Engineer: What is the target, and where does the binder sit?

Analyst: It is an oxidized purine nucleoside triphosphate hydrolase from Halobacteria, possibly one domain of it. The site combines strands bearing hydrophobic side chains with loops carrying several aspartates. All structures and outcomes here are computed predictions, not measurements.

Engineer: The target sequence is MADDRDEATVCYPVRSDLPLAPDDELLMIRKRRGLGAGRYNGPGGKVEPGESPRESAVRETREETGLEVGDLTKRAEFDFFFGEEHIFLCHVYVAREVAGTPETTPEAVPEWRSRESVPYDEMWPDDELWLPQVLDGGTVRATFYFDDDGDELLDHELREGVEFGET

The starting 79-residue minibinder is MTEVERVEKFKNIVLRKRDEELERLREALEEGDEEAEEEIEELEREFDRLEELYEYLMDRGKPGEAWSLFVWAYWRLAR

Predicted starting complex, target first:
């Protein structure tokens, strides 16, 4: 239990090298269902048994958008706490090779969006704390502390310029 | 707190969020959002299956897997 943490991924396909200029695009999804309906995120989900985080990022992107991605670079890593309980570790990738055309699914609508149009007020509250640095070509390691119910972001710790391994 | 108690507490947090979403959807349906009815049915079916699997896992002494099931449920619900 203590050494088996749940892990998740977020992967942002891009059409340009980092750093993104204001007009450069990243692929986002807008959720159609659930508590997050109407919110924007990157493609992602929980890492499955027997799967690396990188493999999960590719699979989730395909499932949610129809896109095949490659040339993934890890840009961030976050721990999420609800109260004192660790809930998951999230790995963030940017993918520079993108093939196919995004497809709407029952769960989500994929949209290419310019960097300057990223709708932070329609995203989870932690995203504005790290995504800009990632789109600037940097790296981030963070811990996000939510209230006991996971509703309100209460505090965070953040470090930039971190080196990540090949996972 | 025991591992079983921790897992049950987390499950109940996620179920409260499911209940909040159901309440939102019911209000939307009353206001004329016809798509909310299908969303309610899907959410109820999904969580019925999740709670059945939760009980199965807890009955087999697998609280770690039950925990992870509800981390997945949280992700699906909120993210």
């Amino acid at each position: 239990m203590a050494d088996d943490r749940d892990e998740a991924t977020v992967c942002y396909p891009v059409r340009s090298d980092l750093p993104l200029a204001p007009d450069d695009e990243l692929l986002m999804i807008r959720k159609r269902r659930g508590l997050g309906a109407g919110r924007y995120n990157g493609p992602g989900g929980k890492v499955e048994p027997g799967e690396s985080p990188r493999e999960s990022a590719v699979r989730e992107t395909r499932e949610e958008t129809g896109l095949e991605v490659g040339d993934l670079t890890k840009r961030a890593e976050f721990d999420f706490f609800f109260g004192e309980e660790h809930i998951f570790l999230c790995h963030v990738y940017v993918a520079r090779e993108v093939a196919g055309t995004p497809e709407t699914t029952p769960e989500a609508v994929p949209e290419w969006r310019s960097r300057e149009s990223v709708p932070y007020d329609e995203m989870w509250p932690d995203d504005e704390l790290w995504l800009p640095q990632v789109l600037d070509g940097g790296t981030v390691r963070a811990t996000f502390y939510f209230d006991d119910d996971g509703d309100e972001l209460l505090d965070h710790e953040l470090r930039e310029g971190v080196e990540f391994g090949e996972t | 707190m025991t591992e079983v108690e921790r897992v049950e507490k987390f499950k109940n947090i996620v179920l409260r969020k499911r209940d909040e979403e159901l309440e939102r959807l019911r209000e939307a349906l009353e206001e004329g959002d016809e798509e909310a009815e299908e969303e309610i049915e899907e959410l109820e079916r999904e969580f019925d299956r999740l709670e059945e699997l939760y009980e199965y896992l807890m009955d087999r002494g697998k609280p770690g897997e039950a925990w992870s099931l509800f981390v997945w449920a949280y992700w699906r619900l909120a993210r």

Does Y74W gain or lose affinity?

Analyst: It gains predicted affinity and becomes the parent, the design that further edits build on. On binder helix 3, tryptophan lies against target F82 and F88 as tyrosine does, and its larger ring may cover them better. Elsewhere, binder K9 gains a salt bridge to target D148 and binder W72 a hydrogen bond to target D6, while binder V71 and W75 lose some packing.

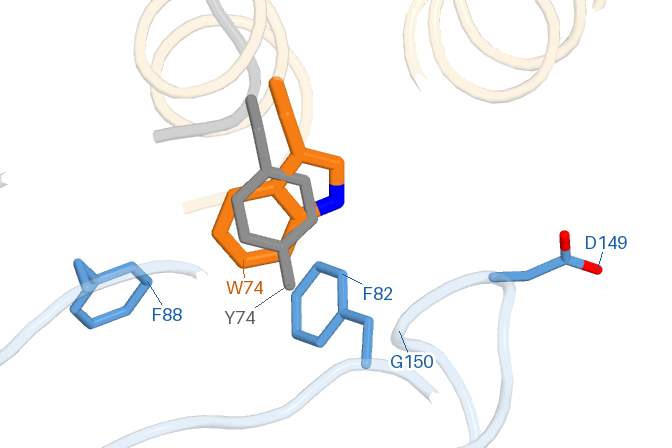
Y74W is shown beside target F82, F88 and D149, with the old side chain gray, the new one orange and target residues blue. Only one of the repeated predictions is pictured each time, with dashes for its possible hydrogen bonds; only those that persist from model to model count as bonds in the text.

Engineer: Is complex formation favored or disfavored by K9R with E20L?

Analyst: Neither, in the prediction, so the parent stays. On binder helix 1, arginine preserves the positive charge and the salt bridge to target D148. Leucine, like the glutamate it replaces, only grazes target L35.

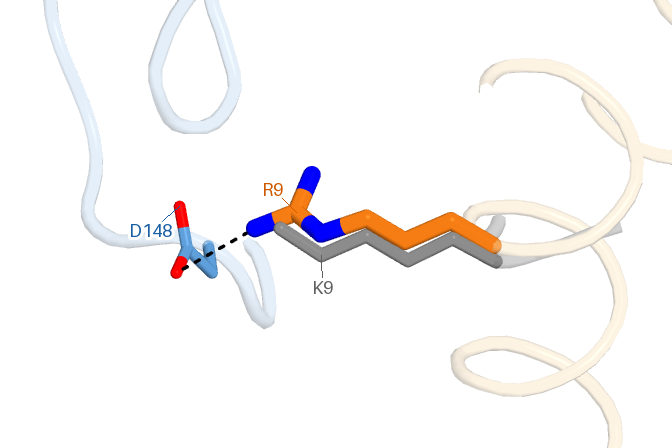
K9R is shown with target D148.

Engineer: How does binding shift, if at all, with D19E and W74Y?

Analyst: Predicted binding shifts downward, and neither edit is kept. Binder position 19 has no stable target contact either way. Tyrosine still meets target F82 and F88, but this reverses the earlier gain, so the smaller ring is the likely cause.

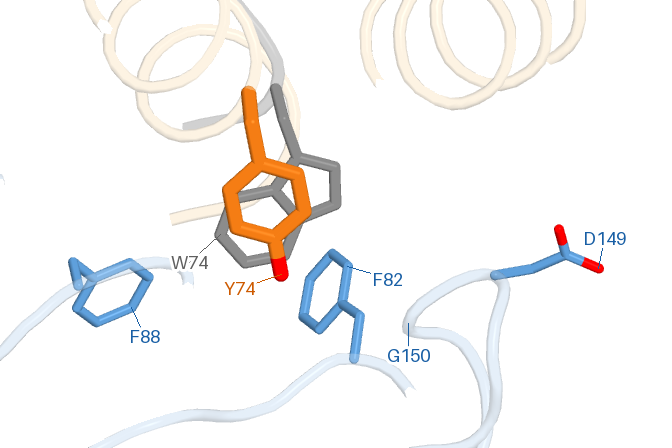
W74Y is shown beside target F82, F88 and D149.

Engineer: Should E30A be considered a gain-of-binding variant?

Analyst: No, it is predicted to be neutral, and the parent stays. Neither side chain at this helix 1 position settles against the target, which may be why removing the charge matters little.

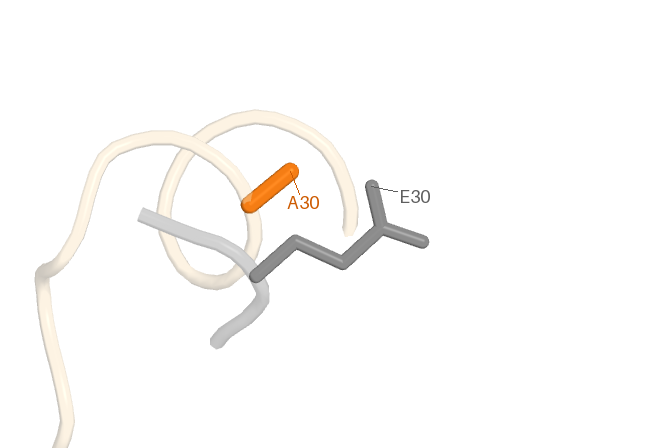
E30A is shown with no target residue near enough to draw.

Engineer: Does I13V with A78G gain or lose affinity?

Analyst: It loses predicted affinity and is dropped. The shorter valine still touches target D149. At the end of binder helix 3, glycine trades alanine's packing against target W124 for a backbone hydrogen bond, and binder K17 and E21 also lose some packing. Both new residues suit helices less well, so either could contribute.

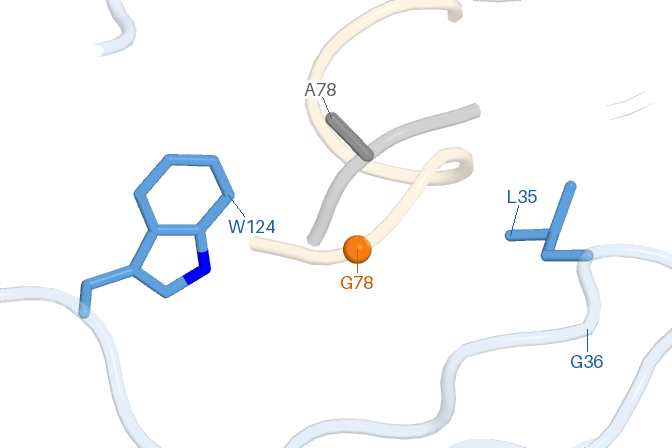
A78G is shown near target L35, G36 and W124.

Engineer: Does W72Q favor or disfavor the complex?

Analyst: The modeled complex is disfavored, so the tryptophan stays. From binder helix 3, it spreads over target D6, E7, A8 and K46 and hydrogen-bonds to D6. Glutamine retains only the K46 contact. Binder W67 picks up a hydrogen bond to target D6, apparently too little to replace the broad ring.

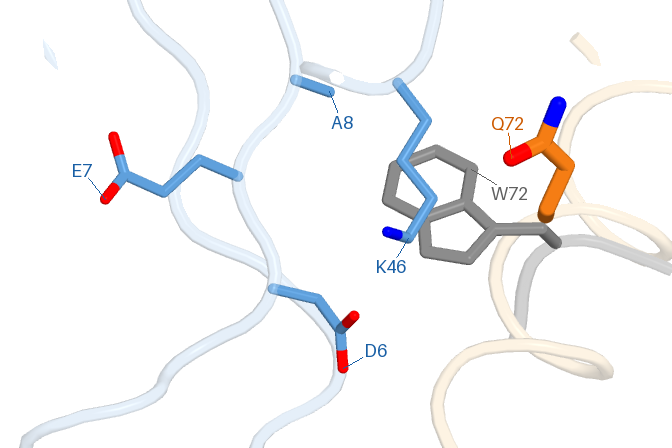
W72Q is shown with target D6, E7, A8 and K46.

Engineer: Which way, if any, does binding move with V71M and R76H?

Analyst: Sharply downward in the prediction, and both are discarded. Binder position 71 keeps target D6 but swaps I87 for F88, while binder W72 loses its hold on D6. Histidine preserves arginine's backbone hydrogen bond to target K31. The longer methionine may disturb its neighbor, but this trial doesn't separate the two helix 3 edits.

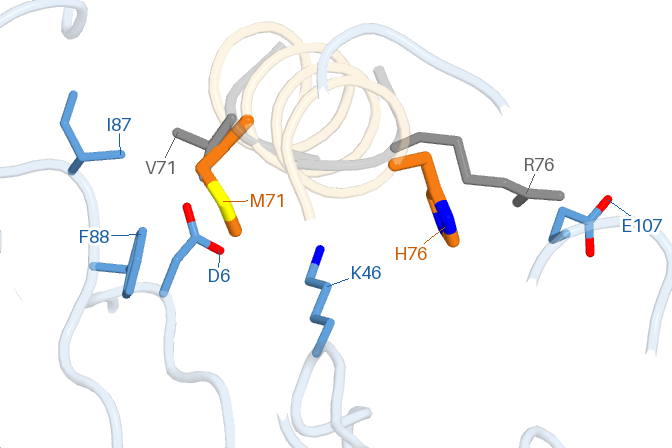
V71M and R76H are shown with target D6, K46, I87, F88 and E107.

Engineer: Is S68Y with W75V a gain-of-binding variant?

Analyst: No, it is predicted to lose binding heavily, and the parent stays. In the parent, binder S68 hydrogen-bonds to target D6, and binder W75 rests on target A8, G45 and F88. The variant cannot be placed reliably, so its contacts are unknown. Crowding by tyrosine and a gap left by valine are both plausible.

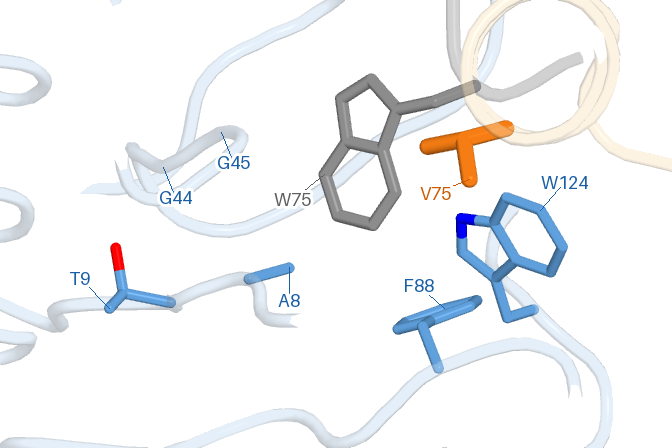
W75V is shown near target A8, G44, G45, F88 and W124.

Engineer: Is affinity gained or lost with F10R and E20H?

Analyst: Predicted affinity is lost, so neither carries forward. On helix 1, binder F10 lies against target F82 and I87. Arginine keeps F82 and hydrogen-bonds to the backbone of target D148, but gives up I87. Histidine loses glutamate's faint contact with target L35. A charge probably suits the hydrophobic patch poorly, though F10R is not tested alone.

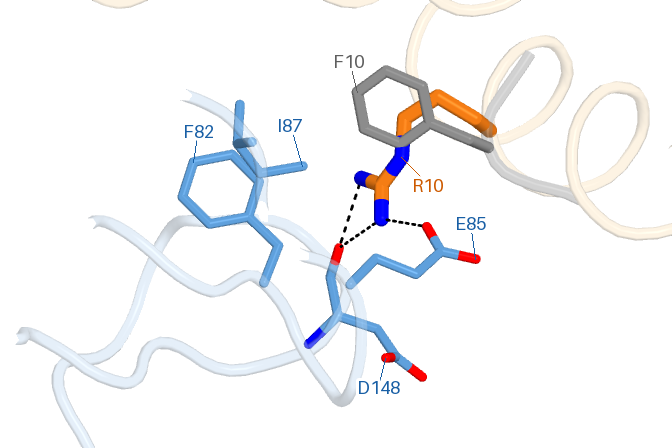
F10R is shown among target F82, E85, I87 and D148.

Engineer: Is complex formation favored or disfavored by W72K?

Analyst: Disfavored, as computed, and the parent stays. Lysine touches target K46 and forms a salt bridge with target E48, but abandons tryptophan's contacts with D6, E7 and A8. Taken with glutamine, this suggests that a slender polar side chain cannot stand in for the ring.

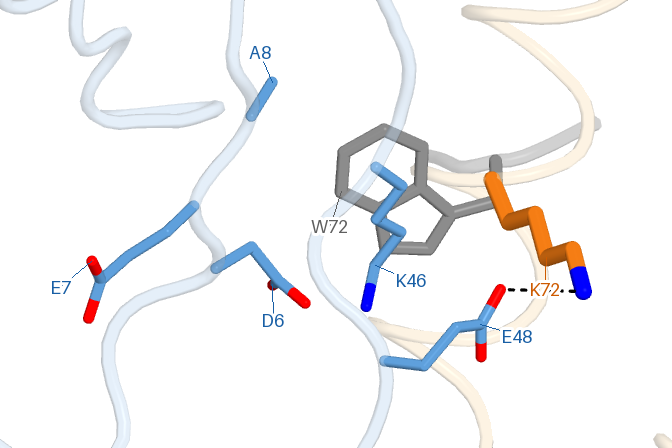
W72K is shown with target D6, E7, A8, K46 and E48.

Engineer: Does binding shift with E20Q and V71L?

Analyst: It shows no clear predicted shift, so neither is adopted. Glutamine sits more firmly against target L35, and leucine adds target F88 to valine's D6 and I87, while binder A78 loses its packing against target W124. Unlike methionine, leucine keeps I87, which may help explain why it is tolerated.

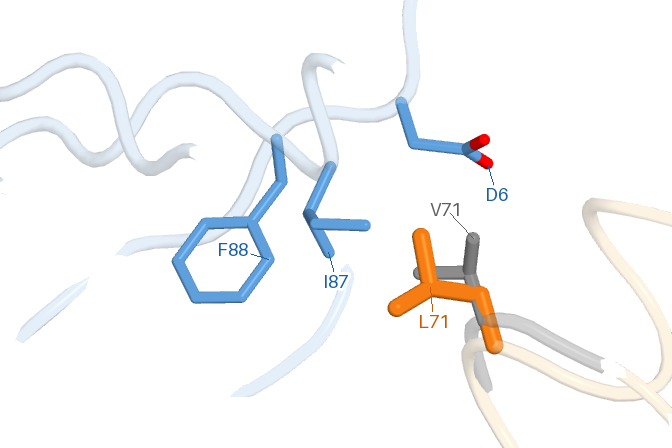
V71L is shown beside target D6, I87 and F88.

Engineer: Does K17F with W67L count as a gain of binding?

Analyst: No, predicted binding falls steeply, and both are dropped. Binder K17 forms a salt bridge with target D151 and hydrogen-bonds to the backbone of D149. Phenylalanine can do neither and keeps only target L35. On binder helix 3, leucine retains target E85 but loses tryptophan's contact with I87. Either loss could matter.

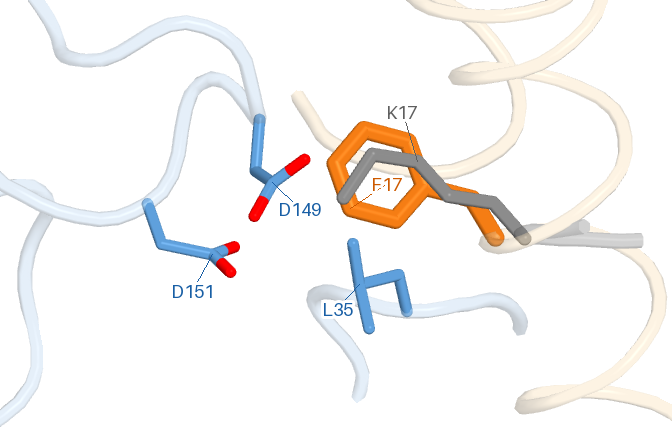
K17F is shown with target L35, D149 and D151.

Engineer: Does E3M with I13L gain or lose affinity?

Analyst: It gains predicted affinity, and both edits enter the parent. Binder position 3 has no lasting target contact before or after, and leucine meets target D149 as isoleucine does. Binder K9 even loses its salt bridge to target D148, so the contacts don't explain the gain. Leucine's greater preference for helices is one possibility.

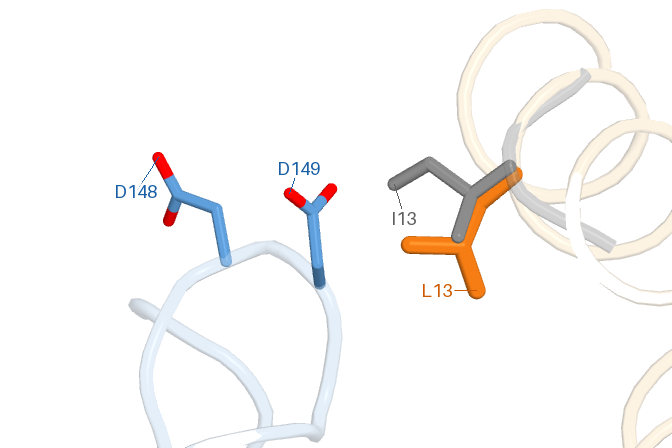
I13L is shown near target D148 and D149.

Engineer: Do L43I and A78I favor or disfavor the complex?

Analyst: They are predicted to disfavor it, so the parent stays. Position 43, on binder helix 2, makes no stable target contact in either form. Binder A78 only brushes target L35, G36 and W124, whereas isoleucine rests against W124. That contact doesn't explain the decline, though two beta-branched residues might strain their helices.

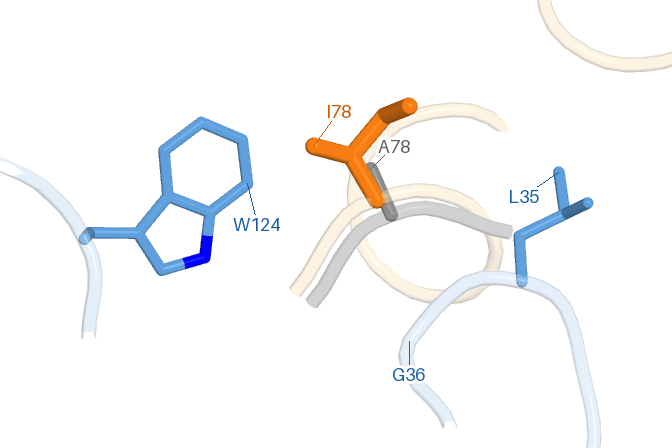
A78I is shown near target L35, G36 and W124.

Engineer: How does binding shift, if at all, with E21Y and W75Y?

Analyst: It shifts upward in the prediction, and both are kept. Binder Y21 preserves glutamate's packing against target G34 and L35 and its hydrogen bond to the G34 backbone. Binder Y75 covers target A8, G45 and F88, as tryptophan does. The new contacts come from binder R24, which lies against target L35 and hydrogen-bonds to its backbone. A better fit along that loop may be the reason, but neither edit can take sole credit.

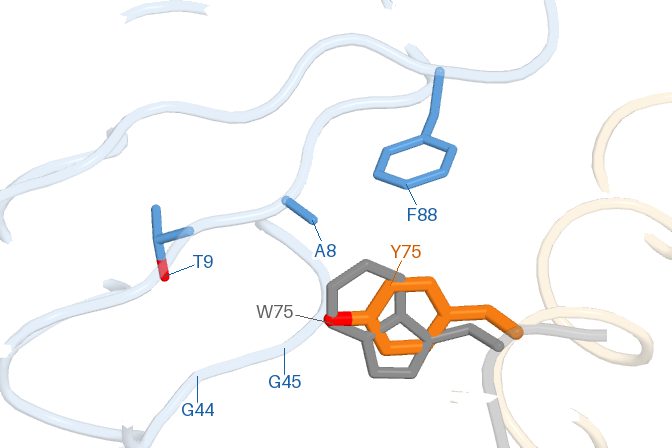
W75Y is shown with target A8, T9, G44, G45 and F88.

Engineer: Which design is best overall?

Analyst: The one carrying E3M, I13L, E21Y, Y74W and W75Y. It is predicted to bind far better than the start, with a confidently modeled interface. Its sequence is MTMVERVEKFKNLVLRKRDEYLERLREALEEGDEEAEEEIEELEREFDRLEELYEYLMDRGKPGEAWSLFVWAWYRLAR

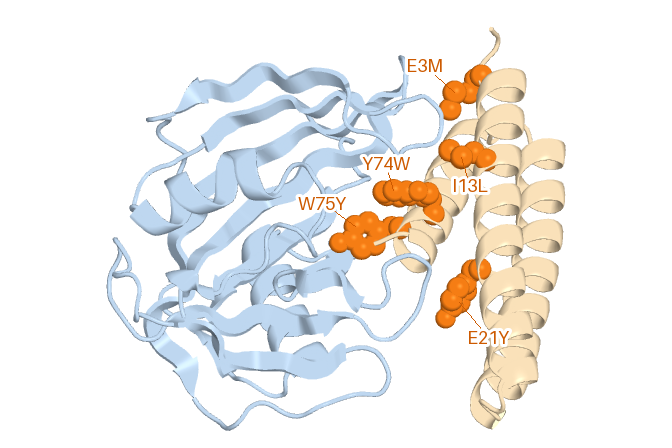
The final complex is shown with the target pale blue, the binder pale orange and side chains that differ from the start as orange spheres.

Engineer: What does this target want from a binder?

Analyst: The predictions favor an aromatic face on binder helix 3. The clearest cases are binder W74 against target F82 and F88, and binder W72 across target D6, E7, A8 and K46. Paired edits also suggest keeping rings at binder positions 10, 67 and 75, valine or leucine at 71, serine at 68 and alanine at 78.

On binder helix 1, they favor L13 and a positive K17 beside the target's acidic D149 and D151 loop, with binder Y21 and R24 along the target's G34 and L35 loop.

They argue against trading binder W72 for glutamine or lysine, even for a new salt bridge. Less certainly, since these changes come in pairs, they warn against replacing the binder's other interface rings with aliphatic or charged side chains, removing the charge at 17, or placing tyrosine at 68, methionine at 71, or glycine or isoleucine at 78.